Target, RNA polymerase subunit sigma from Agrococcus (possibly a single domain): MAAHWEQVVTRLVAERGAALTRYAALLCGDDEEARDLVQDALAATFGRLRNGFEVEQAEAYVRRAIANRFLDRARRRQRWQRIRPLVVPHERLDSGSTLTGAHLDMAARLERLSPRERACIVLRYYEDRSVDETAKELGIAPGSVKRYVSDAMRKLREQIATEDAGGAS

Starting minibinder, 79 residues: SEKERRREAIYKEMYRILVEKYGVSEEEARETAEEIRSIVGNYDPDEAFERSFHVAGQLLKKPNVNASALLILVVRALR

Predicted complex (target, then binder):
């Protein structure tokens, strides 16, 4: 007999796993890292449910955990000059992915943004979160969300304009 | 009118690639191109890009639609 919280997590993975992975991939730009982020976020949500926290919107907790773990990893990556060599992660970009080439193209464009800009853009325009909802989910001020979005939009427009001007008309 | 002719060619190309390259229904492709036309015609370039990015973001929920291709056309229309 599985506990109620185990059944909630199992069903979430079965029904929403692909959508969670697509969301994570827009943040991090890599299919394998996206799957790892989702697994870590599910484990964190599972831990909260197991410890007696009631979660009526388990997917919302998972999505928030994904975004915040992504930002946390990005901060640690900025200090990577001290990282010891590790076993090289296997990077698989095969057809077994739930991501399409079109989805990965957008993720690659978003990678040129700062991690916070990227998180704000994904929440605001892919997830349809308001400025206030985005601020709450990321633990930052609404004014910061507005600034990150403004900067991100300028960067994306300039990036695309430069690429288009450099190609055959 | 040259700018308007250029923009109309761009909206036709948006429709064409959505239908022919990405398999979007003719109805959805028409609605998307018309929404972009309205955005470009009614908003300054910065806001038009932001609103068009939202349209492109919703298309990412469909398999195989290249939102980047749409945004390239939007940037051309705003030039």
């Amino acid at each position: 007999m599985a506990a109620h919280w185990e059944q909630v997590v199992t069903r979430l993975v079965a029904e929403r796993g692909a959508a969670l992975t697509r969301y994570a991939a827009l943040l991090c730009g890599d299919d394998e890292e996206a799957r790892d982020l989702v697994q870590d976020a599910l484990a964190a949500t599972f831990g909260r449910l197991r410890n007696g926290f009631e979660v009526e919107q388990a997917e919302a907790y998972v999505r928030r955990a994904i975004a915040n773990r992504f930002l946390d990893r990005a901060r640690r990556r900025q200090r990577w000059q001290r990282i010891r060599p590790l076993v090289v992660p296997h990077e698989r970009l095969d057809s077994g992915s739930t991501l399409t080439g079109a989805h990965l193209d957008m993720a690659a464009r978003l990678e040129r943004l700062s991690p916070r800009e990227r998180a704000c853009i994904v929440l605001r325009y892919y997830e349809d979160r308001s400025v206030d909802e985005t601020a709450k989910e990321l633990g930052i001020a609404p004014g910061s969300v507005k600034r990150y979005v403004s900067d991100a939009m300028r960067k994306l427009r300039e990036q695309i304009a430069t690429e288009d001007a450099g190609g055959a008309s | 009118s040259e700018k308007e002719r250029r923009r109309e060619a761009i909206y036709k190309e948006m429709y064409r690639i959505l239908v022919e390259k990405y398999g979007v229904s003719e109805e959805e492709a028409r609605e998307t191109a018309e929404e972009i036309r309205s955005i470009v015609g009614n908003y300054d370039p910065d806001e038009a890009f932001e609103r068009s990015f939202h349209v492109a973001g919703q298309l990412l929920k469909k398999p195989n639609v290249n939102a980047s291709a749409l945004l390239i056309l939007v940037v051309r229309a705003l030039r």

The site is mostly helical. It includes a largely hydrophobic stretch of the target (M106, I121, Y125, Y126, M153, L156 and I160) and the charged R109, D128, R157 and D164. The binder meets it mainly with helices 3 and 4. All structures and binding effects here come from computation rather than measurement.

## Trial 1

Problem: Binder E50 hydrogen-bonds to target Y125 and rests against Y125 and M153, while binder I72 touches target I160. What do E50R and I72K do together?

Solution: The pair is predicted to strengthen binding, and both are carried forward. R50 keeps the packing without the hydrogen bond, and K72 still touches I160 but sits near the like-charged target R109. Binder L60 and N66 gain contacts with target H103 and D105, respectively. The contacts offer no clear explanation, and neither substitution can be credited alone.

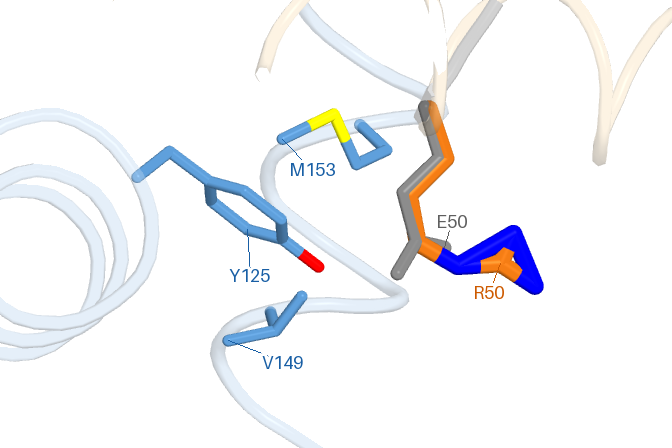
E50R near target Y125, V149 and M153, with the old side chain gray, the new one orange and target residues blue. Each close-up shows one of several predicted models, with close polar atoms joined by dashes; the text goes by what most predictions agree on, which may be fewer bonds.

## Trial 2

Problem: Binder F49 lies against target M153, L156, R157 and I160, and binder Q58 hydrogen-bonds to the target Y125 backbone. How do F49W and Q58M fare?

Solution: This variant is expected to be a weaker binder. W49 trades I160 for a hydrogen bond to the M153 backbone. M58 makes no lasting contact, and binder H54 and K61 lose hydrogen bonds too, so a disrupted polar network may be responsible.

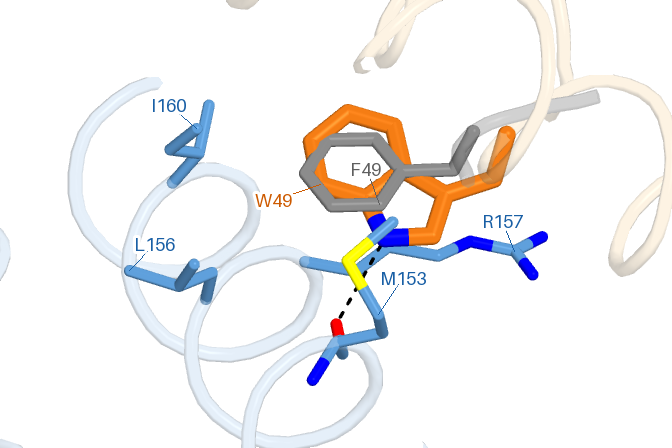
F49W among target M153, L156, R157 and I160.

## Trial 3

Problem: Binder E35, in helix 2, has no stable contact with the target. Does reversing its charge with E35K matter?

Solution: The score is about level. K35 makes no stable contact either, probably because it lies too far from the interface.

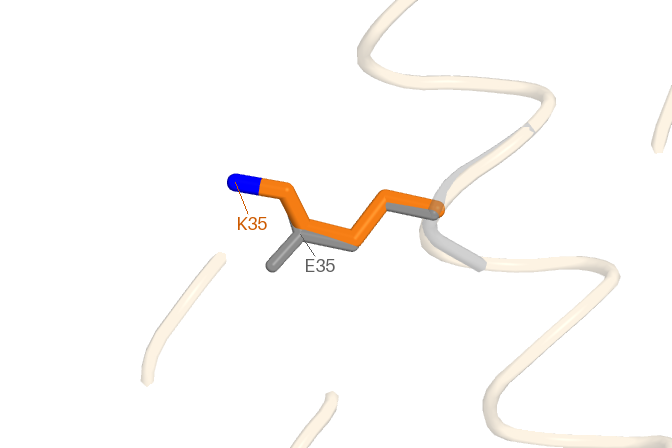
E35K, with no target residue close enough to draw.

## Trial 4

Problem: Binder P45 grazes target R157, and binder R79 forms a salt bridge with target D164. What follows from P45A and R79K?

Solution: Predicted binding hardly moves. A45 still grazes R157, while K79 loses the bridge, suggesting that this terminal charge pair contributes little.

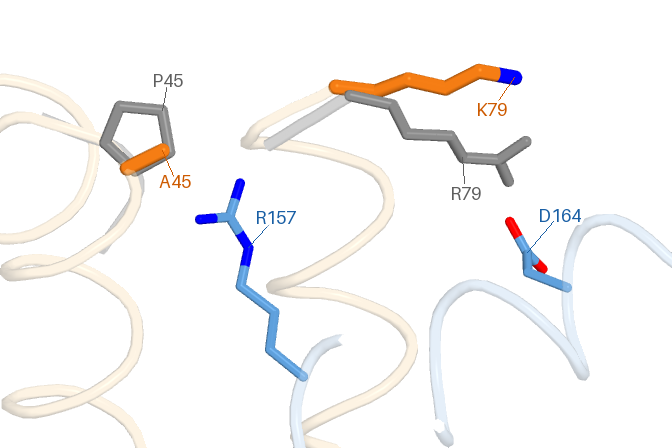
R79K and P45A with target R157 and D164.

## Trial 5

Problem: Binder G57, in helix 3, only brushes target Y125 and Y126. What is the effect of G57M?

Solution: The variant is superior by the score and becomes the best design so far. M57 packs against target M106, Y125 and Y126. Its flexible, nonpolar side chain probably fills space that glycine leaves empty, and methionine also generally suits helices better.

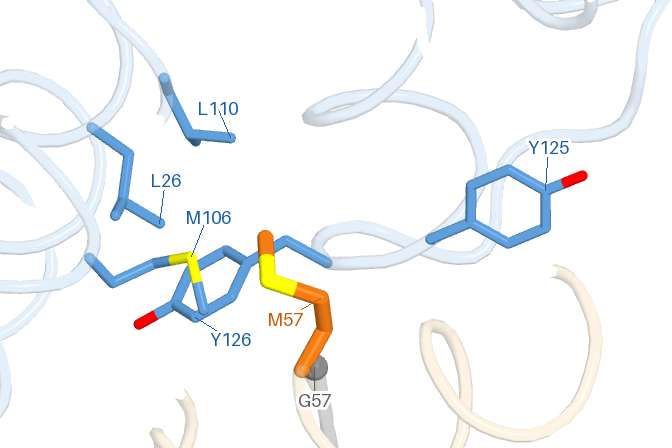
G57M amid target L26, M106, L110, Y125 and Y126.

## Trial 6

Problem: Binder V65 sits in a loop and makes slight contact with target A102. How does V65W compare?

Solution: Binding is expected to stay much the same. Binder S68 gains a hydrogen bond to target D105, but W65 only skims A102, so the large ring apparently finds little to cover.

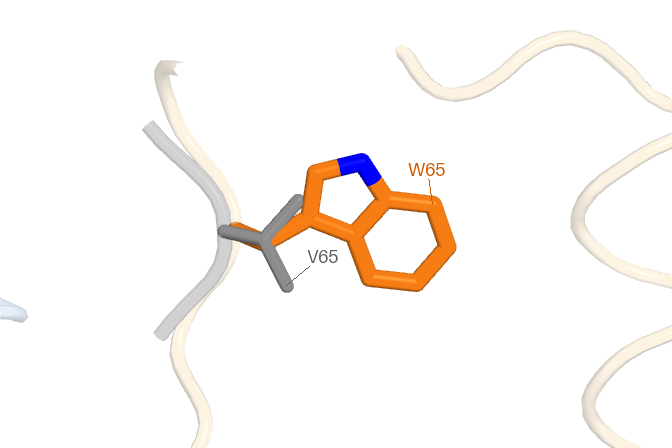
V65W, with no target residue near enough to show.

## Trial 7

Problem: Binder F49 contacts target M153, L156, R157 and I160, and binder N66 rests on target A102. What happens with F49L and N66F?

Solution: Together they are predicted to weaken binding. L49 keeps only M153 and R157, and F66 scarcely reaches A102. Lost packing at either position could be the cause, despite new contacts from binder F53 and M57 to target L110 and V122.

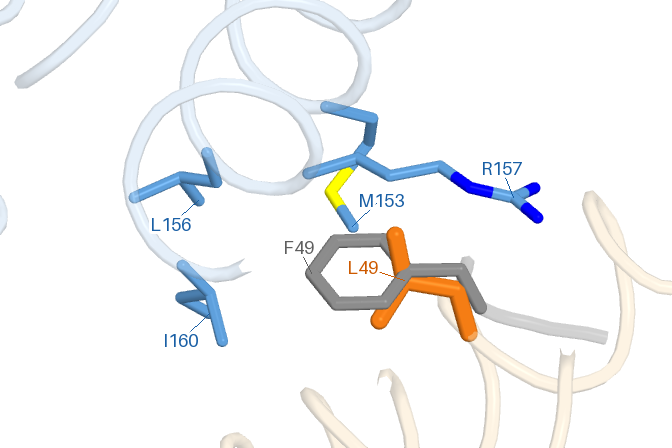
F49L beside target M153, L156, R157 and I160.

## Trial 8

Problem: Binder F49 covers the same four target residues, and binder V75 touches target I160 and A161. What comes of F49I with V75A?

Solution: The score shows no clear difference. I49 contacts R157, I160 and A161, and A75 keeps I160. Gains and losses elsewhere may balance out, and position 49 seems not to require an aromatic ring.

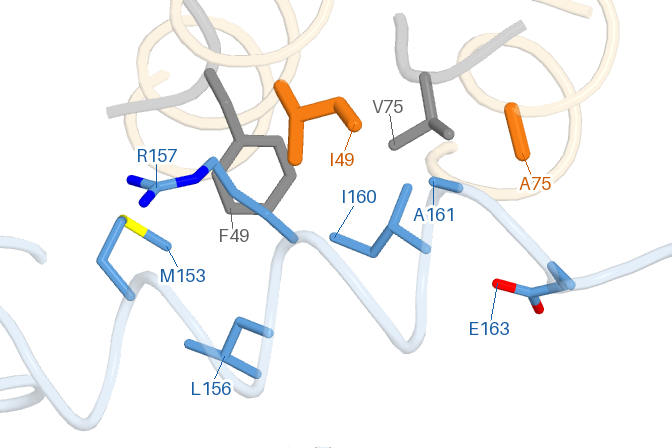
F49I and V75A with target M153, L156, R157, I160, A161 and E163.

## Trial 9

Problem: Binder L71, in helix 4, leans on target I160. What does L71F change?

Solution: Predicted binding is essentially unchanged. F71 reaches target R109 as well as I160, but binder K72 and V75 lose contact with target I160 and A161, respectively. The ring may simply redistribute the packing.

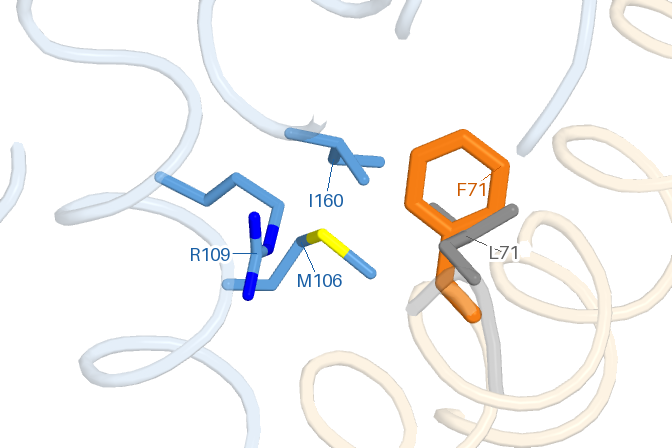
L71F near target M106, R109 and I160.

## Trial 10

Problem: Binder D46 makes a salt bridge with target R157, and binder N66 touches target A102. How does the design respond to D46A and N66Q?

Solution: It is expected to be a much weaker binder. The binder shifts position, bringing A46 against target L26, while Q66 has no lasting contact and binder S68 loses its hydrogen bond to target R109. The salt bridge may help fix the orientation, though N66Q could share the blame.

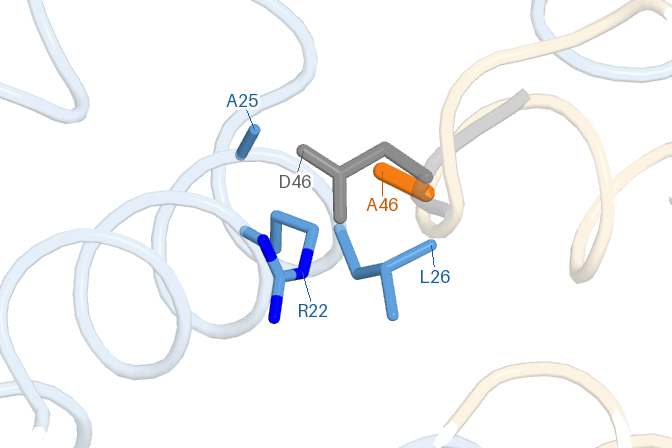
D46A with target R22, A25 and L26, the old binder laid onto the new pose.

## Trial 11

Problem: Binder R79 pairs with target D164 and hydrogen-bonds to the target A161 backbone. What does R79N do?

Solution: The two designs score about alike. N79 loses both interactions and just brushes target R157 and A161. As in trial 4, the bridge looks dispensable, perhaps because chain ends tend to be mobile and wet.

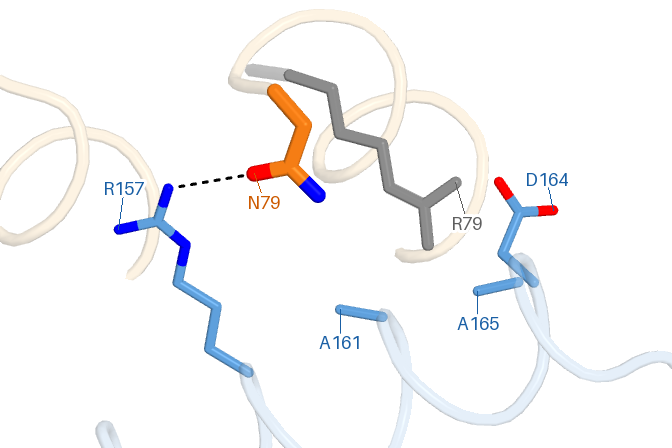
R79N with target R157, A161, D164 and A165.

## Trial 12

Problem: Binder F53 nestles against target I121, Y125, M153 and L156. What is the result of F53I?

Solution: The substitution is inferior by the score. I53 retains Y125 and M153 but loses I121 and L156. The shorter, branched side chain probably underfills this hydrophobic pocket, even though binder M57 now reaches target L110.

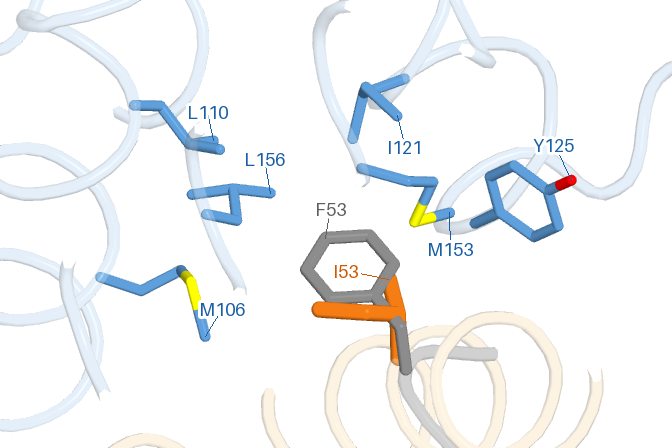
F53I among target M106, L110, I121, Y125, M153 and L156.

## Trial 13

Problem: Binder R76 also forms a salt bridge with target D164. How does R76A perform?

Solution: It is predicted to leave binding about where it was. A76 hardly touches D164, so this bridge seems expendable too, possibly because binder R79 remains available.

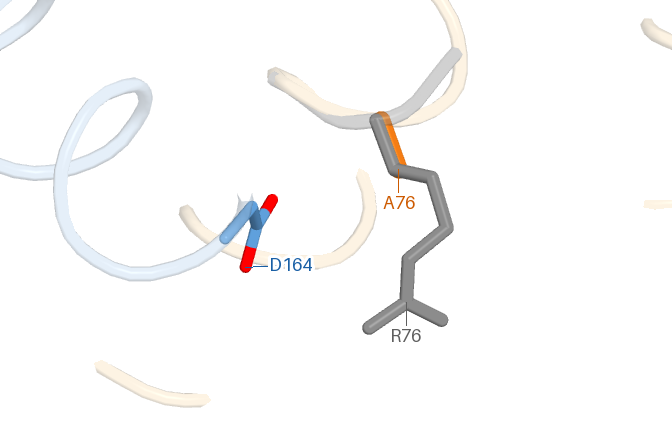
R76A beside target D164.

## Trial 14

Problem: Binder H54 lies on target Y125 and hydrogen-bonds to target D128. What about H54F?

Solution: The variant is comparable by the score. F54 cannot form the hydrogen bond but rests against both residues, and this packing may compensate.

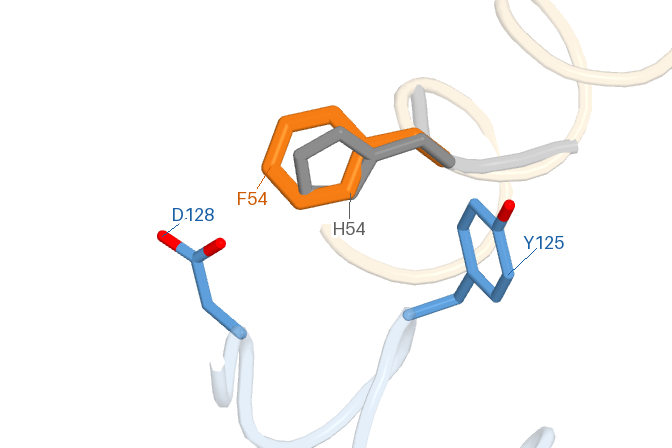
H54F with target Y125 and D128.

## Trial 15

Problem: Binder F49 packs against target M153, L156, R157 and I160. What does F49W do alone?

Solution: Expected binding is roughly equal. W49 again exchanges I160 for a hydrogen bond to the M153 backbone. This points to Q58M as the likelier cause of the loss in trial 2, although that design lacked M57.

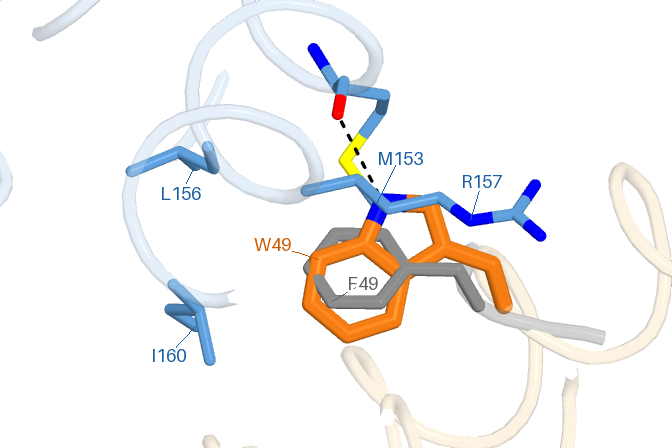
F49W against target M153, L156, R157 and I160.

## Trial 16

Problem: Binder D44, in a loop, makes no stable target contact, and binder A67 grazes target M106. How do D44S and A67P turn out?

Solution: The score barely responds. S44 stays uninvolved and P67 still grazes M106, while binder K72 moves away from target R109 and I160. Proline is probably tolerated because position 67 begins helix 4.

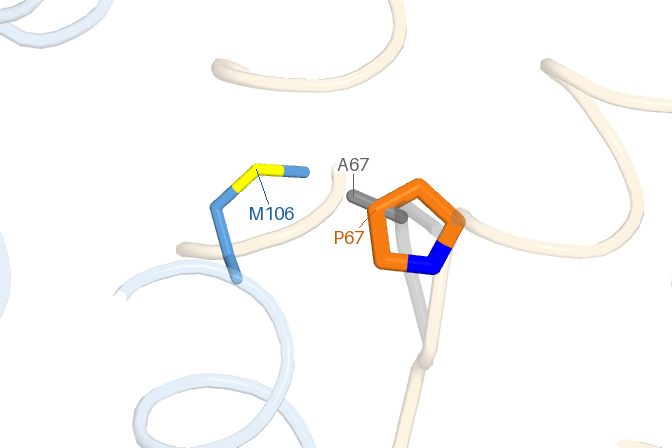
A67P near target M106.

## Trial 17

Problem: Binder F49 sits on target M153, L156, R157 and I160, and binder A67 lightly touches target M106. What do F49D and A67Y bring?

Solution: They are predicted to weaken binding greatly. The binder cannot be placed reliably, so its new contacts are unknown. Putting a charge on a hydrophobic patch is a plausible cause, but the bulky Y67 may also interfere.

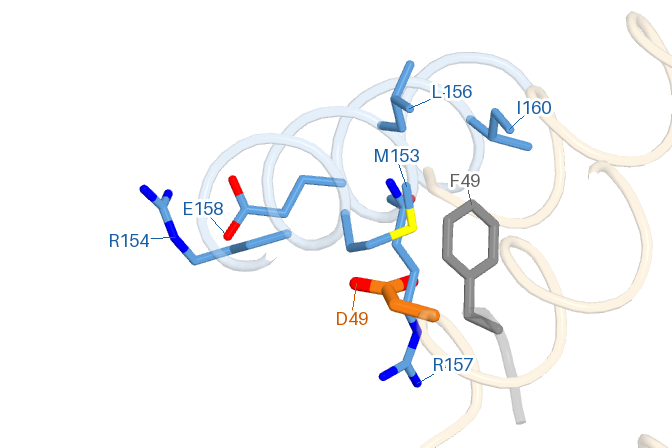
F49D laid onto the earlier design's pose, with target M153, R154, L156, R157, E158 and I160.

## The final design

The best design overall comes from trial 5 and carries E50R, G57M and I72K. It is expected to be a stronger binder than the starting design, and its interface is modelled with confidence.

Final sequence: SEKERRREAIYKEMYRILVEKYGVSEEEARETAEEIRSIVGNYDPDEAFRRSFHVAMQLLKKPNVNASALLKLVVRALR

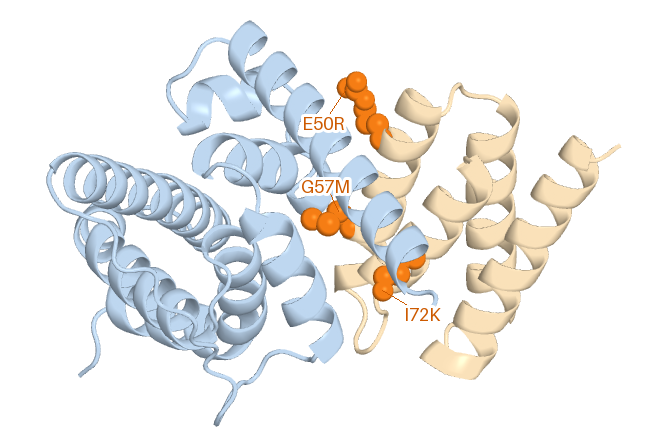
The whole final complex, with the target pale blue, the binder pale orange and side chains that differ from the start as orange spheres.

## What this target wants

The predictions favor hydrophobic packing from binder helix 3. Phenylalanine at 53 spans target I121, Y125, M153 and L156, and methionine at 57 covers target M106, Y125 and Y126. Position 49 appears to want a sizeable hydrophobic side chain, with tryptophan tolerated and isoleucine tolerated alongside V75A.

Around this core, the predictions favor keeping binder D46 opposite target R157, Q58 by the target Y125 backbone, and N66 by target A102, though each was changed only with another substitution. R50 and K72 are favored as a pair. Binder positions 35, 54, 65, 71, 76 and 79 accept the replacements tried without clear gain.

The changes to avoid are isoleucine at 53 and the combinations F49W with Q58M, F49L with N66F and, above all, D46A with N66Q and F49D with A67Y.